Engineer: The target is an HxlR family transcriptional regulator from Micromonospora, possibly just one domain of it: MSPALRLPVTLADRAACTATDILRRVGEKWSVLILAVLDERPYGFNELDRTIHGLSRRILTRTLRTLESDGLISREQTPERVEYALTDLGRSLLPLVIAVGEWAVEHASDIEQARARMRRPAGSPR

The starting nanobody, numbered sequentially along the chain, is: QVQLQESGGGLVQAGGSLRLSCAASGSISSYYTMGWYRQAPGKEREQVAGITSSGRTKYADSVKGRFTISRDNDTVYLQMNSLKPEDTAVYYCAAGLSVWGIIIEGLSYWGQGTQVTVSS

Co-folded model of the target and the binder:
Amino acid sequence: MSPALRLPVTLADRAACTATDILRRVGEKWSVLILAVLDERPYGFNELDRTIHGLSRRILTRTLRTLESDGLISREQTPERVEYALTDLGRSLLPLVIAVGEWAVEHASDIEQARARMRRPAGSPR
Amino acid sequence: QVQLQESGGGLVQAGGSLRLSCAASGSISSYYTMGWYRQAPGKEREQVAGITSSGRTKYADSVKGRFTISRDNDTVYLQMNSLKPEDTAVYYCAAGLSVWGIIIEGLSYWGQGTQVTVSS
Repeated sequence: MSPALRLPVTLADRAACTATDILRRVGEKWSVLILAVLDERPYGFNELDRTIHGLSRRILTRTLRTLESDGLISREQTPERVEYALTDLGRSLLPLVIAVGEWAVEHASDIEQARARMRRPAGSPR
Repeated sequence: QVQLQESGGGLVQAGGSLRLSCAASGSISSYYTMGWYRQAPGKEREQVAGITSSGRTKYADSVKGRFTISRDNDTVYLQMNSLKPEDTAVYYCAAGLSVWGIIIEGLSYWGQGTQVTVSS
């Protein structure tokens, strides 16, 4: 086996894939809402379910597992219940994700107008 | 968990001004949107003005150019100028955790309200 050529490009490619995966996951509506709720304090599962309306227990379970496996939240046992809390990593990421979404909300009209200009009216020759 | 306390209401002659303040007790996340609503007798509660944590504002058409909302951390203000008898209402402060334009209903709070009365 030849000595591994230490090309930074290979490491950069893997880091870029990881970054894309994380951004995709935390860009999901339920992920950002859960992180934002946990910014205040730790929550139990049933508390999160009651607090975030429209979030099914199945999706909540899956989302918590994904966020935990990415290190953005932690799962802790207390005498009363299992609680979820934002980690330092999650707390460092949350404001960035919120800011990107705020930009998107602020410019939603402009984006939709641009999209409308690219769509052809029904019946246009092509 | 969070309590909101309004102040600054009262009786004022038409054309006058009032400044409402609302302070949150306890710590709230930096991602809360805050605002003012009002309810006149026999009418439904309506949004008057809102301000996001990033400072973006929204106003009801009936108050644009006369009212200004502003915010300093967990305190929100409503400067009301050129008041009209139609502005007579109970004014409520509200705060809600808002992410990407989505209000989390389980983390929304209301003040007790402050009366504003504008005499002709």

Analyst: Every structure and every effect on binding here is computed, not measured.

Engineer: Classify the Y31I variant, in CDR1, as affinity-enhancing, affinity-reducing or neutral.

Analyst: Strongly affinity-reducing, by prediction. The binder's Tyr31 rests against target Asp39, Leu94, Pro95 and Ile98, whereas the isoleucine variant has no reliable bound structure. A shorter, branched side chain probably cannot span that partly polar, partly greasy patch. The starting design remains the parent, meaning the best so far.

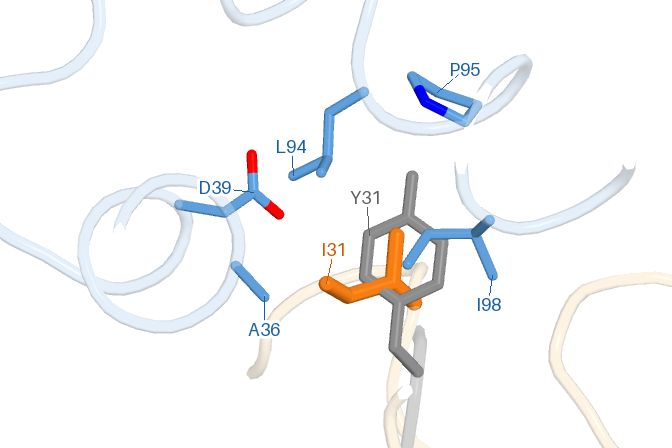
Y31I near target Asp39, Leu94, Pro95 and Ile98, with the old side chain gray, the new one orange and target residues blue. These views use one predicted model apiece and draw its polar contacts as dashes; the text goes by what most predictions agree on, which may be fewer bonds.

Engineer: What happens to binding with Y31R plus I104V in CDR3?

Analyst: It is predicted to improve, and this becomes the parent. The binder's Arg31 forms a salt bridge with target Asp39 and keeps Ile98, while Val104 holds target Val37 and Thr51 but gives up Leu33. Binder Ser29 loses its hydrogen bond to Asp39, and binder Tyr32 stops packing against target Glu40. The charge pairing may outweigh those losses, but neither replacement is tested alone.

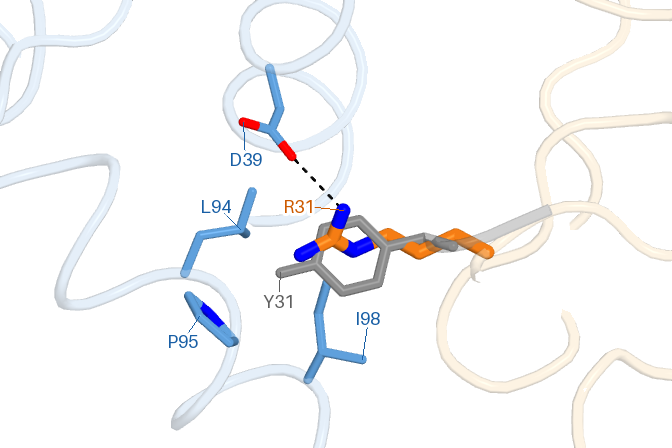
Y31R beside target Asp39, Leu94, Pro95 and Ile98.

Engineer: Is the binder worse than the parent after L97Y in CDR3?

Analyst: Yes, it is predicted to bind worse, so the parent stays. The binder's Leu97 covers target Ala36 and Val37. Tyrosine trades Val37 for target Glu40 and hydrogen-bonds to both Glu40 and the Ala36 backbone. Binder Arg31 gains a salt bridge to Glu40, but binder Leu107 also leaves Val37. Perhaps the new polar contacts do not repay uncovering that hydrophobic side chain.

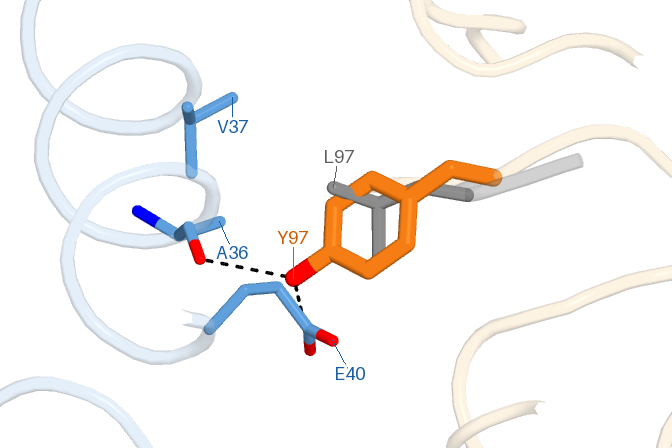
L97Y beside target Ala36, Val37 and Glu40.

Engineer: How would you classify R31Y and L97F together with S54R in CDR2?

Analyst: Affinity-enhancing in the prediction, and all three carry forward. The binder's restored Tyr31 swaps the salt bridge for a hydrogen bond to target Asp39 and contacts Ala36, Glu40 and Ile98. Binder Phe97 keeps target Ala36 and Val37 and adds Glu40. Binder position 54, previously without a lasting contact, now just grazes target Glu102. Binder Val104 picks up target Ile52, while Leu107 lets go of Val37. Unlike tyrosine, phenylalanine at 97 keeps Val37 covered, which may help, though the credit cannot be divided.

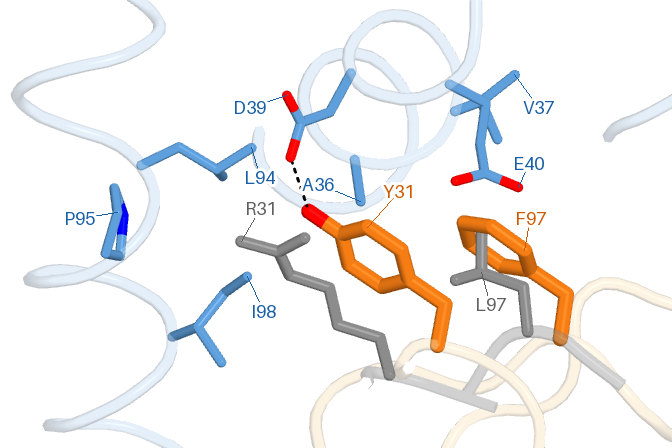
R31Y and L97F with target Ala36, Val37, Asp39, Glu40, Leu94, Pro95 and Ile98.

Engineer: What if we go with S29E and Y31W in CDR1, plus L107Y in CDR3?

Analyst: Predicted binding gets much weaker, with no dependable pose, so we keep the parent. There, binder Ser29 hydrogen-bonds to target Glu40, Tyr31 hydrogen-bonds to target Asp39, and Leu107 sits on target Thr51. Glutamate could be repelled by those acidic residues, and either larger ring could crowd its site. Any of the three might be responsible.

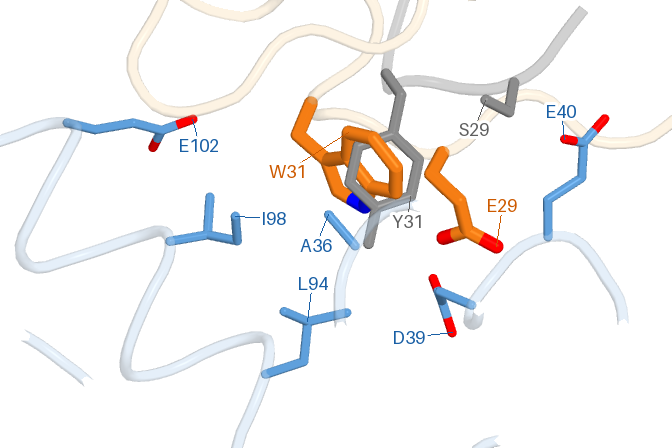
Y31W and S29E with target Ala36, Asp39, Glu40, Leu94, Ile98 and Glu102.

Engineer: Does L107I alone make a worse binder than the parent?

Analyst: Yes, far worse by prediction, and it is dropped. The binder's Ile107 keeps target Thr51 and even adds Val37, while binder Trp100 loses target Gly27. Those small shifts hardly explain so large a fall. Branching next to the backbone might disturb the shape of CDR3.

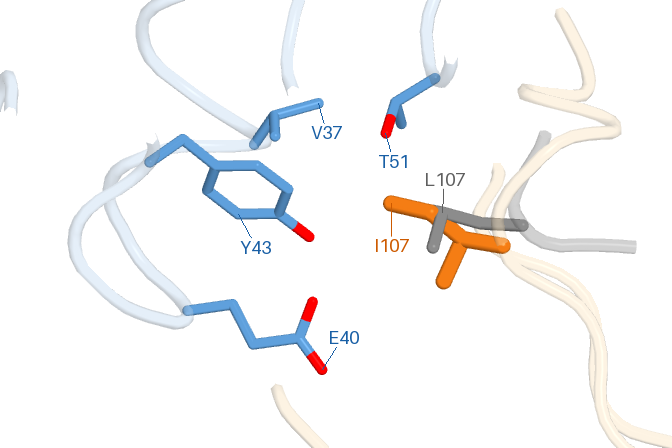
L107I beside target Val37, Glu40, Tyr43 and Thr51.

Engineer: Is Y31F with L107P enhancing, reducing or neutral?

Analyst: It is expected to reduce affinity sharply; no credible complex emerges, and the parent stands. Phenylalanine at binder position 31 lacks the hydroxyl for bonding to target Asp39. Proline replaces the leucine lying against target Thr51 and restricts the backbone. Either change could account for the loss.

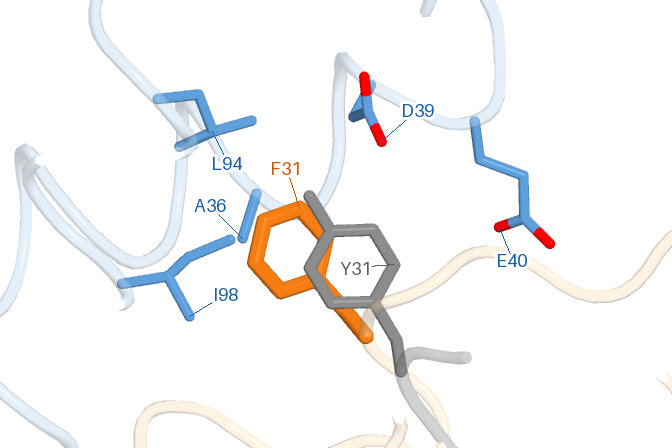
Y31F beside target Ala36, Asp39, Glu40, Leu94 and Ile98.

Engineer: What happens with S29W plus R56F in CDR2?

Analyst: Modelled binding weakens greatly, so neither is kept. The binder's Trp29 leans on target Glu40 without the hydrogen bond serine makes. Binder Arg56 only brushes target Val105, while Phe56 lies against target Glu106. Both rings meet acidic side chains, which plausibly prefer the polar residues they replace.

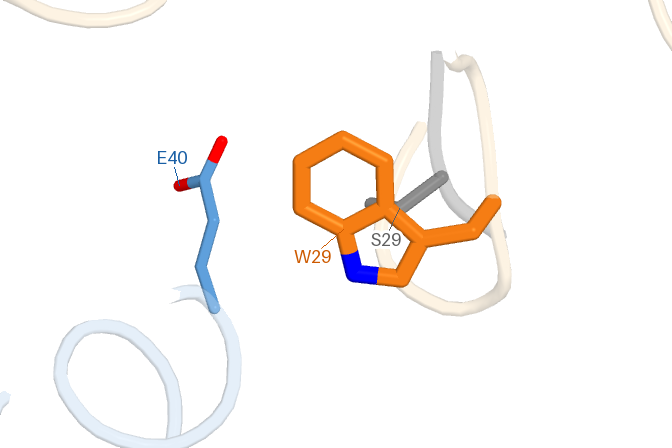
S29W beside target Glu40.

Engineer: Is the binder any worse after T33S in CDR1?

Analyst: No, it is predicted to bind about the same, and the parent is unchanged. Neither threonine nor serine at binder position 33 makes a lasting target contact, so the missing methyl group seems to matter little.

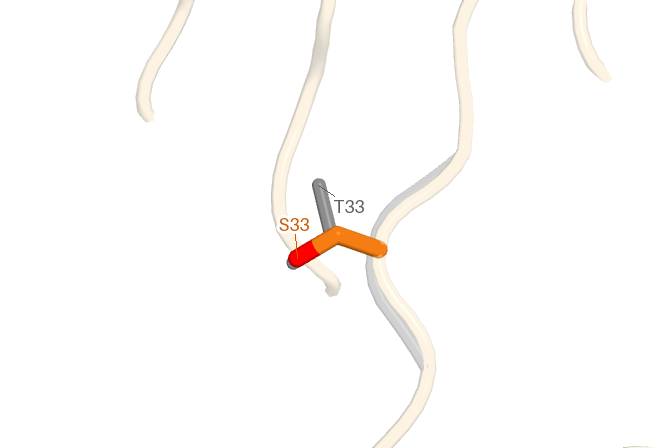
T33S, with no target residue close enough to draw.

Engineer: Classify R56Y combined with G106Y in CDR3.

Analyst: Strongly affinity-reducing as computed, with no trustworthy pose, so the parent stays. The binder's Gly106 makes a backbone-to-backbone hydrogen bond with target Thr51, and such a close approach may leave no room for a ring. Binder Arg56 has only its marginal contact with target Val105, but losing its charge could contribute too.

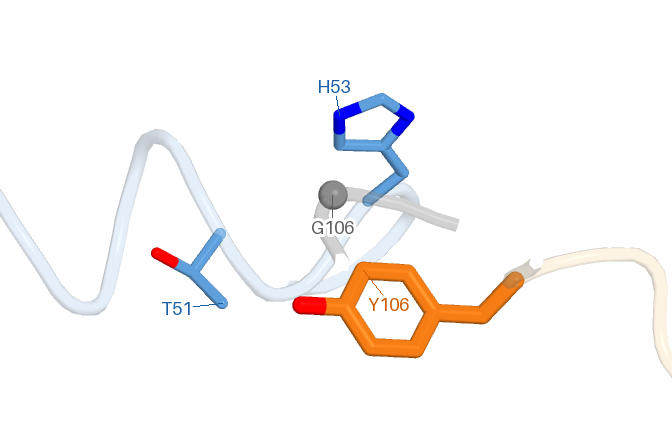
G106Y, laid onto the parent's pose, beside target Thr51 and His53.

Engineer: What does R56D with F97H do to binding?

Analyst: It gets much weaker in the prediction, which finds no convincing arrangement, and both are discarded. Histidine is smaller and more polar than the binder's Phe97, so it probably covers target Ala36 and Val37 less well. Aspartate at binder position 56 also brings negative charge toward a target helix bearing Glu102 and Glu106. The two effects cannot be separated.

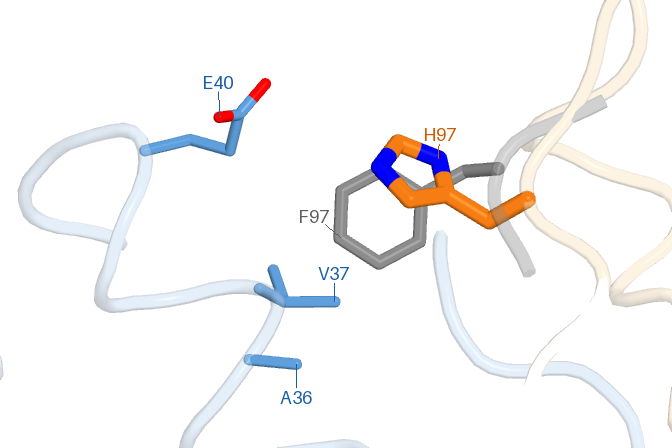
F97H, laid onto the parent's pose, beside target Ala36, Val37 and Glu40.

Engineer: Is the binder worse after V99L, W100Y and E105Q, all in CDR3?

Analyst: Yes, it is expected to be far worse, with no settled pose, so the parent holds. The binder's Trp100 nestles among target Gly27, Val32, Val97, Ile98 and Gly101, and hydrogen-bonds to the backbone of Val97 and Ile98. Tyrosine may not reproduce that fit. However, the variant also enlarges binder Val99, which contacts target Val32 and Leu33, and neutralizes binder Glu105, which hydrogen-bonds to target His53.

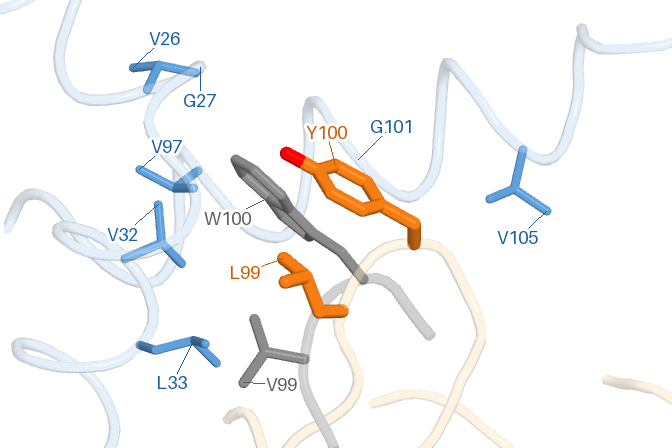
W100Y and V99L with target Val26, Gly27, Val32, Leu33, Val97, Gly101 and Val105.

Engineer: Where does G96A, in CDR3, fall: enhancing, reducing or neutral?

Analyst: It is predicted to enhance affinity and becomes the parent. Binder position 96 has no persistent target contact before or after, so contacts do not explain the gain. Alanine is less flexible than glycine and may steady the loop next to binder Phe97.

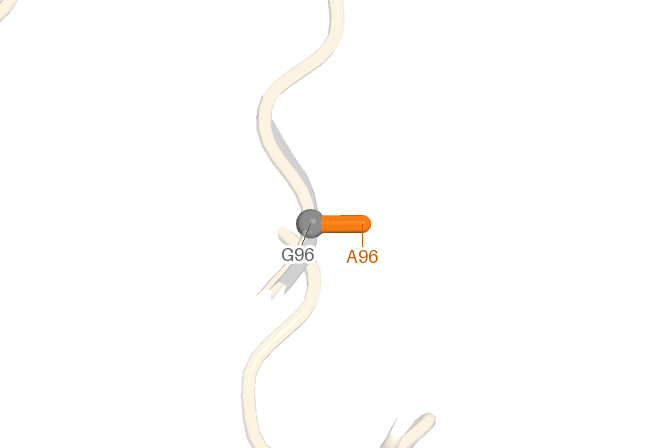
G96A, with no target residue close enough to draw.

Engineer: What happens if we pair G101Y with L107I in CDR3?

Analyst: Computed binding gets much weaker, and the parent is retained. The binder's Gly101 only skims target Glu102, whereas Tyr101 rests on target Val105. Binder Ile107 again adds target Val37 to Thr51. Since L107I alone is very damaging in the previous parent, it may suffice here, leaving the tyrosine's effect unknown.

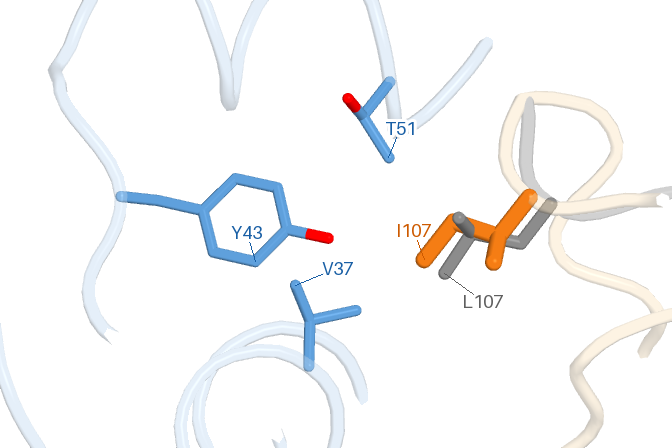
L107I beside target Val37, Tyr43 and Thr51.

Engineer: Is the binder worse than the parent with V99D and W100Y?

Analyst: Yes, far worse by prediction, with no reliable complex, and neither is adopted. Aspartate at binder position 99 would put a charge against hydrophobic target Val32 and Leu33. Tyrosine again displaces binder Trp100, whose backbone now also hydrogen-bonds to target Glu102. Both variants containing W100Y fare badly, but neither isolates it.

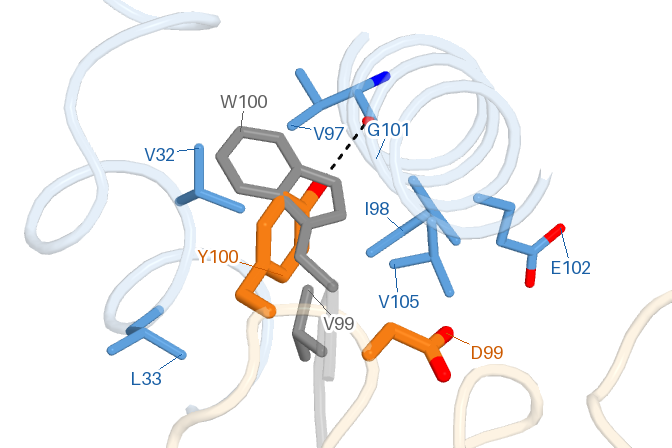
W100Y and V99D with target Val32, Leu33, Val97, Ile98, Gly101, Glu102 and Val105.

Engineer: Which design comes out best overall?

Analyst: The one with S54R, G96A, L97F and I104V. It is predicted to bind far better than the start, with a confidently modelled interface: QVQLQESGGGLVQAGGSLRLSCAASGSISSYYTMGWYRQAPGKEREQVAGITSRGRTKYADSVKGRFTISRDNDTVYLQMNSLKPEDTAVYYCAAAFSVWGIIVEGLSYWGQGTQVTVSS

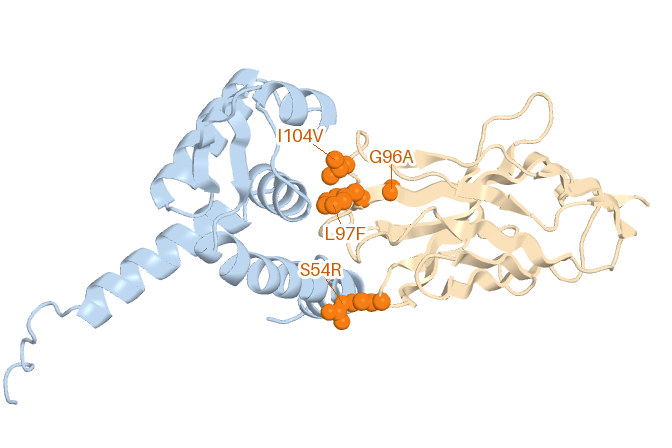
The final complex, with the target pale blue, the binder pale orange and side chains differing from the start as orange spheres.

Engineer: What does this target want from a binder?

Analyst: The predictions favor a largely hydrophobic CDR3 against the target's helices. That means binder Phe97 over target Ala36 and Val37, Val99 and Ile102 against Leu33, and Trp100 between Val32 and Val97. Binder Val104, Gly106 and Leu107 meet the target around Thr51, with binder Glu105 bonding to His53. Alanine is preferred to glycine at binder position 96.

At the acidic edge, they favor hydrogen-bond donors: binder Ser29 for target Glu40, and tyrosine or possibly arginine at 31, reaching both Asp39 and Ile98.

The clearest things to avoid are isoleucine at binder positions 31 and 107 and tyrosine at 97. Acids at 29, 56 or 99, rings at 29, 56 or 106, and replacing Trp100 also look unfavorable, though only in combination with other changes. Extra contacts alone do not ensure better predicted binding.